Scientist: The target is the DUF3168 domain-containing protein: MDVIGLAAEALKPISDEGTIVQQGWYDESLKRLHVTLWKLRDTEDAHSDDECEIEAASIQVNIWSRSDQQTLVKRIKRLMKKNGFLFQEGNDQTETDTGIFINAMRFLILKEAEETEE

The starting minibinder is: MNLYAIDFTLEDVLDILENSDMDEDFKKQAFKLLGGGKPKRVKQLARIMIEYMPKSVEAWLERQ

Predicted complex (target, then binder):
């Protein structure tokens, strides 16, 4: 499962409006609000010897900005939900020395395993 | 108790999902993924729930 690709597609409306959405973590070079996508875990790293028919993956979505972005948080939650993600938890943080605000969100998605490519 | 040692039935997995606080659209997707109760899918979904939703599985166990 390409959970980064699925999340990026889910968030296409905000990226189409000009919000930076990219794979990774905080990007100091951007100097502006941006959203990052970070894969946490998937079942391909899991324990079963059996053929996998169900894939699970979790992803962290962070908004990096100068202030609390609750309007964007709510919009991201709705877009992710519309695309089959389960919101698991959120955490708002401020880095004390830099003043960077973080709206962190964690999501889970389940899908049927893709068939082997030709 | 070792949750990974439990041999979950379809009914057990359905009970866990129905009594969880998960979003209803997500529950519908999980029900679809069970494929009408295929044993391999029941086992795989149970393991996913233990991994990602252990509290929902533990709440079910306490009801048994």
């Amino acid at each position: 499962m390409d959970v980064i690709g699925l999340a990026a597609e889910a968030l296409k409306p905000i990226s189409d409006e000009g919000t930076i959405v990219q794979q990774g973590w905080y990007d100091e070079s951007l100097k502006r609000l941006h959203v990052t996508l970070w894969k946490l875990r998937d079942t391909e790293d899991a324990h079963s010897d059996d053929e996998c028919e169900i894939e699970a993956a979790s992803i962290q979505v962070n908004i990096w900005s100068r202030s609390d972005q609750q309007t964007l948080v709510k919009r991201i939650k709705r877009l992710m939900k519309k695309n089959g993600f389960l919101f698991q938890e959120g955490n708002d943080q401020t880095e004390t020395d830099t003043g960077i605000f973080i709206n962190a969100m964690r999501f889970l998605i389940l899908k049927e395993a893709e068939e082997t490519e030709e | 108790m070792n949750l990974y040692a439990i041999d979950f039935t379809l009914e057990d997995v359905l009970d866990i999902l129905e009594n969880s606080d998960m979003d209803e659209d997500f529950k519908k997707q999980a029900f679809k993924l069970l494929g009408g109760g295929k044993p391999k899918r029941v086992k795989q979904l149970a393991r996913i729930m233990i991994e990602y939703m252990p509290k929902s599985v533990e709440a079910w166990l306490e009801r048994q």

Colleague: All structures here are computed, so every effect on binding is a prediction, not a measurement.

Scientist: What do the binder mutations R41→K and Q44→F do?

Colleague: The variant scores far below the starting design and has no reliable pose. In the original, R41 forms salt bridges with target E53 and E112, while Q44 hydrogen-bonds to the backbone of target E51, E53 and I54. Phenylalanine's ring cannot make those bonds, and lysine has less reach than arginine, so either could be responsible.

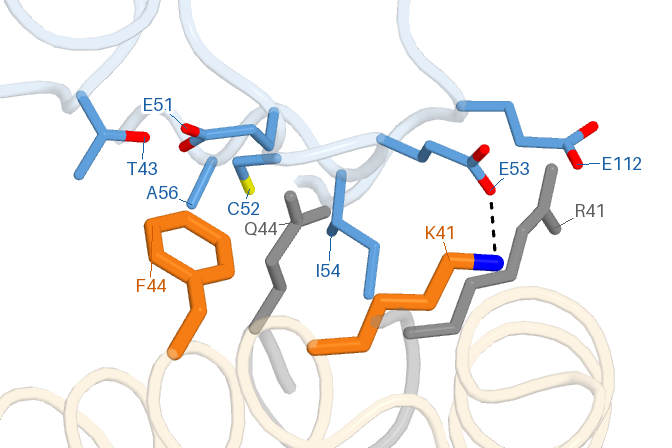
R41→K and Q44→F near target E51, E53, I54 and E112, with old side chains gray, new ones orange and target residues blue. Throughout, dashed lines are the polar contacts of just the one model drawn; some don't hold up in repeat predictions, and the text doesn't count them.

Scientist: How about D7→N?

Colleague: Predicted binding is essentially unchanged. Neither side chain makes steady contact from this loop, and the starting design remains the current lead.

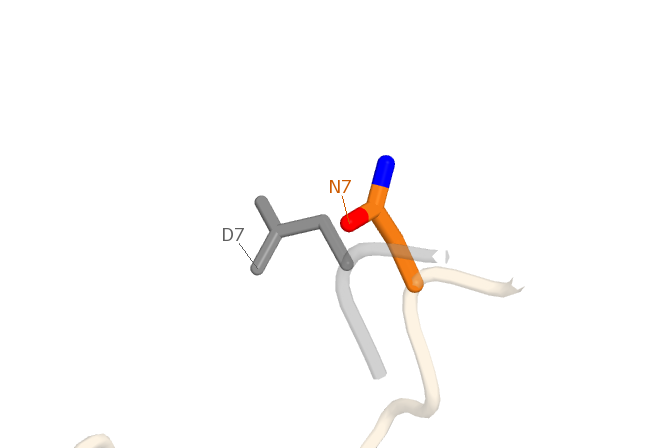
D7→N, with no target residue close enough to draw.

Scientist: And Y4→S with R41→K?

Colleague: Predicted binding is weaker, with an uncertain pose, so neither is kept. Y4 has no steady target contact, which makes R41 the likelier cause. Lysine keeps the charge, but may not span the target's glutamates as arginine's broad tip does.

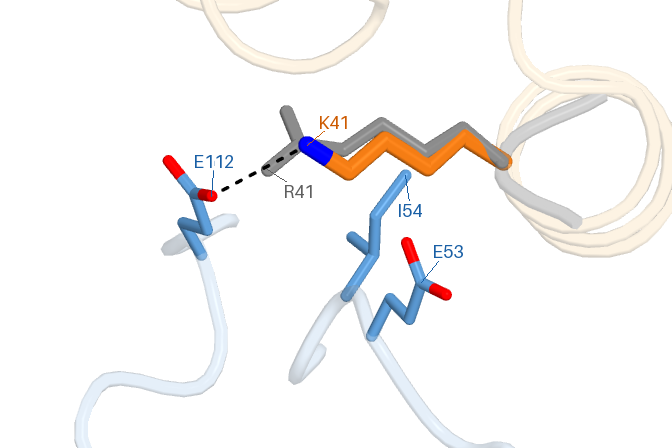
R41→K beside target E53, I54 and E112.

Scientist: What happens with F26→R, K43→R and I48→L?

Colleague: That scores below the current lead and cannot be placed with confidence. In the lead, F26 rests against target L86 and L110, I48 against target T43, I54, A56 and L110, and K43 has no steady partner. A charge among leucines is probably costly, though reshaping position 48 could also matter.

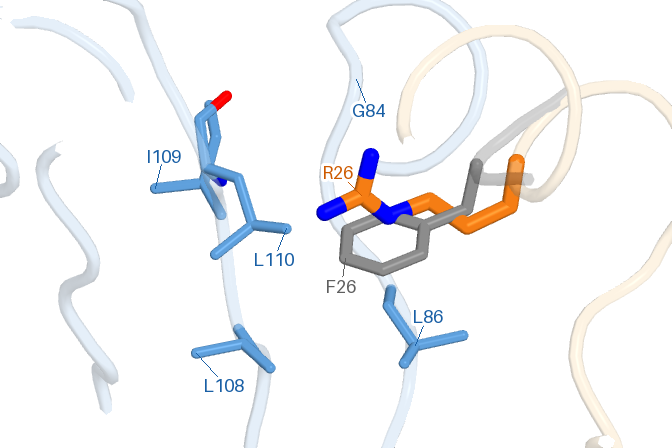
F26→R, laid onto the earlier design's pose, near target L86, L108 and L110.

Scientist: What about Q29→N and E58→I?

Colleague: Predicted binding is stronger, and this becomes the current lead. The shorter N29 keeps glutamine's hydrogen bond to the backbone of target L110. Position 58 has no steady contact before or after, while binder M53 newly meets target L108. The extra packing may help, but neither mutation can be credited alone.

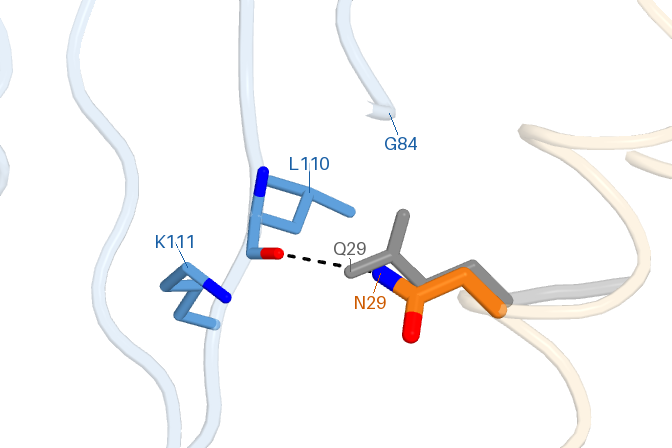
Q29→N near target G84, L110 and K111.

Scientist: How do R41→K and Q44→F fare on this background?

Colleague: They score far below the current lead, again without a dependable pose. The changes at 29 and 58 apparently cannot compensate for disturbing R41's salt bridges and Q44's backbone bonds.

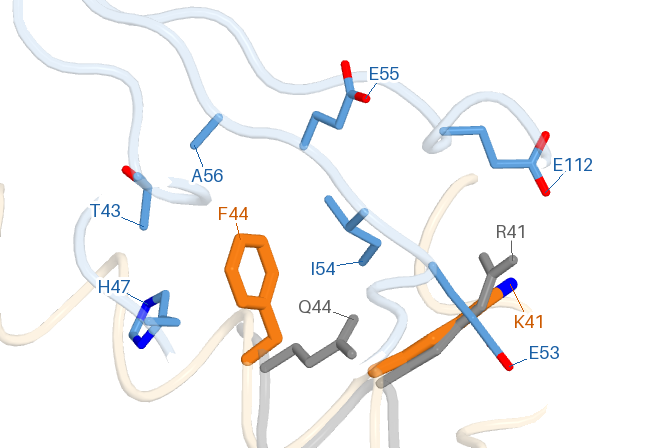
R41→K and Q44→F near target E53, I54, E55 and E112.

Scientist: What comes of D23→Y with Q44→K?

Colleague: Predicted binding is far weaker, leaving no trustworthy pose. Tyrosine removes the charge that pairs D23 with target K81. Lysine might seem suited to the acidic patch around Q44, but glutamine's amide both donates and accepts hydrogen bonds, whereas lysine only donates. That may matter against exposed backbone, although the mutations are not separated here.

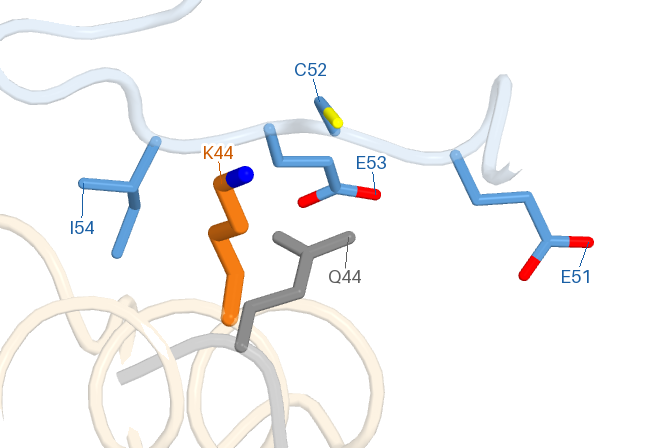
Q44→K beside target E51, C52, E53 and I54.

Scientist: And M1→Q with K32→R?

Colleague: The pair scores above the current lead and replaces it. R32 forms a salt bridge with target E112, where K32 had no steady contact, although binder K40 loses one with target E53. Position 1 has no steady partner either way, so arginine's reach is a plausible explanation.

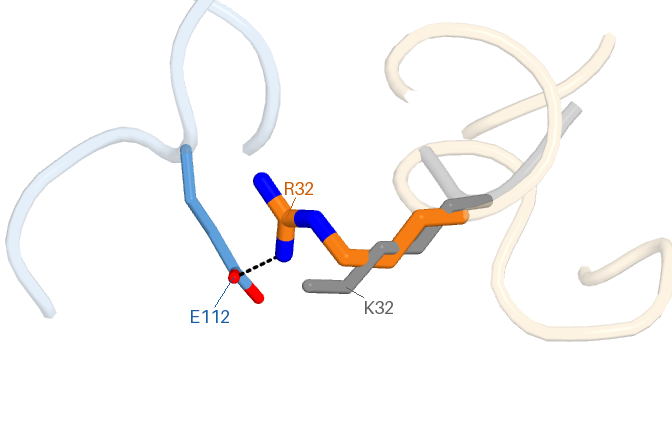
K32→R beside target E112.

Scientist: What does Y4→S do alone?

Colleague: It strengthens predicted binding and is carried forward. Neither residue contacts the target steadily, so the effect seems indirect. Binder L45 gains contact with target L110, and binder I48 with target E55, while other contacts fade, including D23's salt bridge with target K81. These shifts don't clearly explain the gain, but the result adds to the suspicion on R41→K in the earlier pairing.

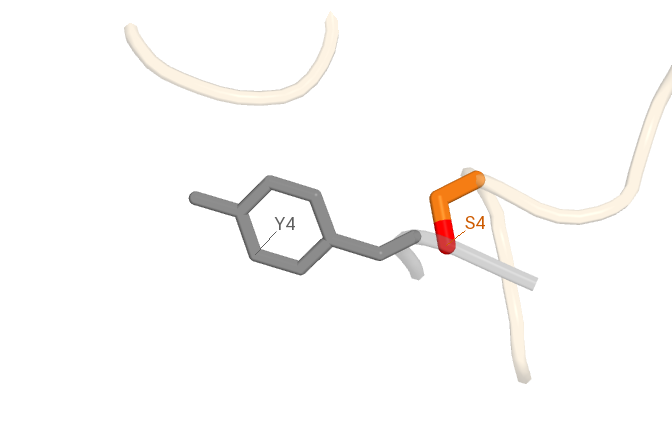
Y4→S, with no target residue close enough to draw.

Scientist: Does K40→R change anything?

Colleague: It scores level with the current lead, which stays. Both side chains lie against target E51 and E53, and arginine adds a salt bridge with E53 to the existing one with E51. An extra ion pair need not pay, perhaps because water competes for the charges.

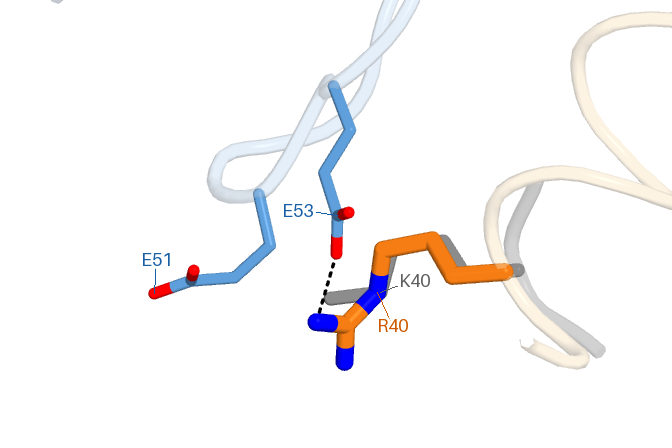
K40→R beside target E51 and E53.

Scientist: How does the round with L14→R, E18→K and D23→P go?

Colleague: Predicted binding comes out stronger, and all three join the current lead. P23 keeps the loop against target K81 and adds target L86, a suitable neighbor for its nonpolar ring. R14 and K18, like their predecessors, make no steady contact, but added positive charge may suit this acidic target. Binder K38 also gains a salt bridge with target E53, though binder E51 comes close to like-charged target E44 and some packing is lost. The credit cannot be divided.

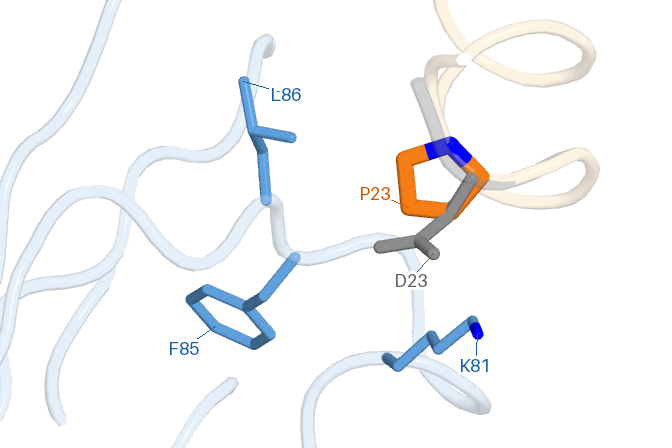
D23→P near target K81, F85 and L86.

Scientist: What about D15→S?

Colleague: Predicted binding holds about steady, so it is not adopted. Neither residue engages the target from the first helix, and removing this negative charge brings no evident benefit.

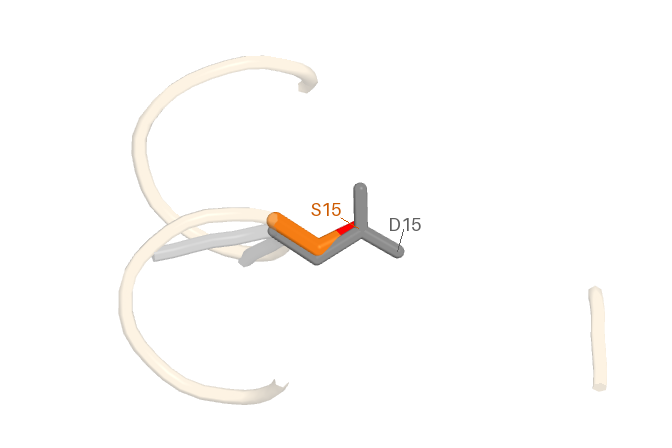
D15→S, with no target residue close enough to draw.

Scientist: And D7→E, T9→S and D15→S together?

Colleague: They score about even with the current lead, which stands. None of these positions has a steady contact before or after. Binder E51 no longer sits close to target E44, but easing that possible repulsion yields no clear gain.

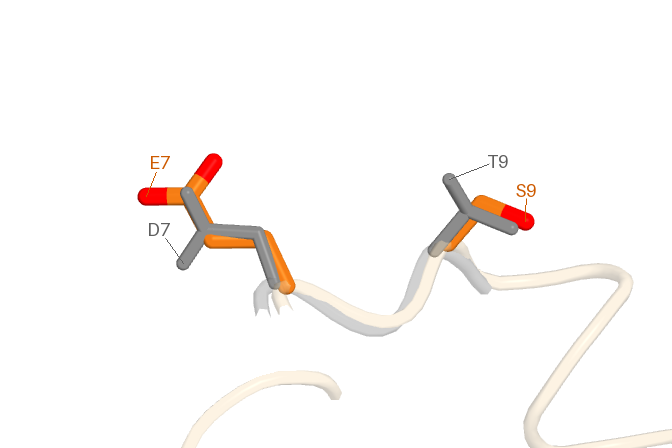
D7→E and T9→S, with no target residue close enough to draw.

Scientist: What follows from L33→P and K40→E?

Colleague: Far weaker predicted binding, and no convincing pose. In the lead, L33 nestles against target I54, L110, K111 and E112, and proline could both shrink that contact and distort the second helix. Glutamate at 40 would face target E51 and E53, inviting repulsion. Either could account for the drop.

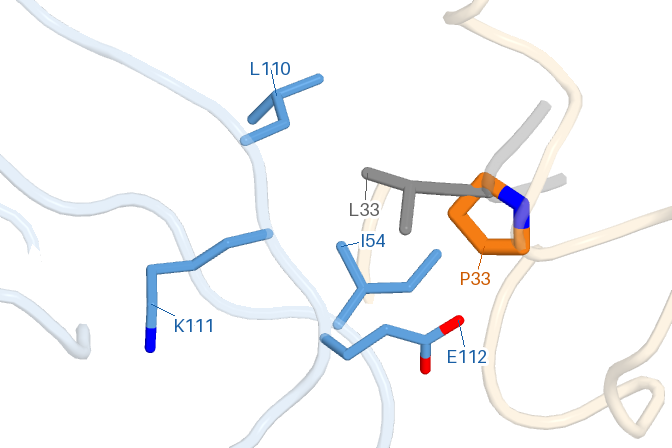
L33→P, laid onto the earlier design's pose, near target I54, L110, K111 and E112.

Scientist: How about N29→T with I58→E?

Colleague: This scores far below the current lead. T29 touches target L86 and L110 but lacks asparagine's hydrogen bond to the L110 backbone. Binder P23 loses target K81 and L86, and new contacts elsewhere apparently don't compensate. The missing bond is a reasonable suspect, but restoring E58 may contribute, even without a steady contact of its own.

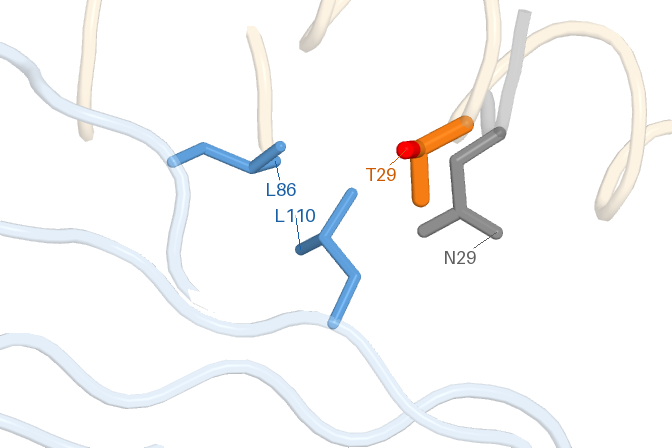
N29→T near target L86 and L110, with the old binder laid onto the new pose.

Scientist: And D7→E with D15→S?

Colleague: Predicted binding is much the same, so neither is kept. Both positions still lack steady contacts, and a new salt bridge between binder R47 and target D45 makes no apparent difference.

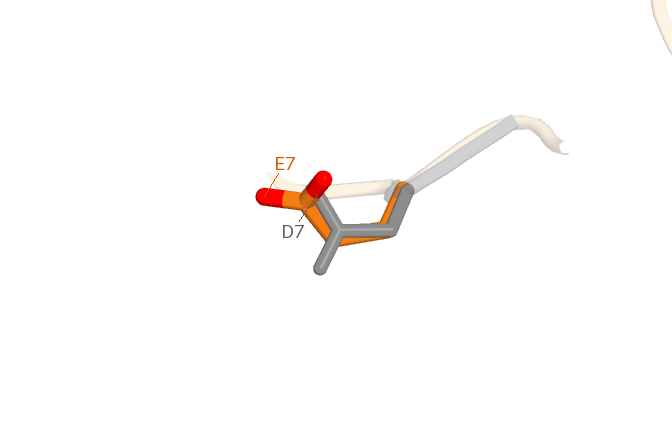
D7→E, with no target residue close enough to draw.

Scientist: Which design is best overall?

Colleague: The current lead, carrying M1→Q, Y4→S, L14→R, E18→K, D23→P, Q29→N, K32→R and E58→I. It scores far above the starting design and has a confidently predicted interface. Its sequence is: QNLSAIDFTLEDVRDILKNSDMPEDFKKNAFRLLGGGKPKRVKQLARIMIEYMPKSVIAWLERQ

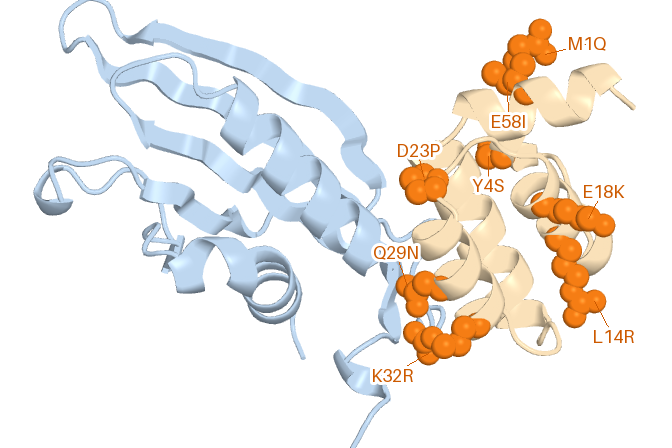
The final complex, with the target pale blue, the binder pale orange and side chains that differ from the start as orange spheres.

Scientist: So what does this target want from a binder?

Colleague: The predictions favor nonpolar side chains over the target's strand residues I54, A56, L86, L108 and L110, supplied by binder F26, L33, I48 and Y52, with P23 beside target K81 and L86. They favor amides that bond to target backbone: Q44 at E51, E53 and I54, and asparagine or glutamine at 29 for L110.

Positive residues suit the target's E51, E53 and E112, especially arginine at binder position 41, supported by K38 and either lysine or arginine at 40. R32 arrives in a favorable round, but its salt bridge is not evident in the final model. The mutations tried at 7, 9 and 15 make little difference.

The predictions argue against replacing R41 or Q44, losing the amide at 29, or placing a charge at 26, proline at 33 or an acid at 40. Each warning comes from combined mutations, so the individual blame remains an inference.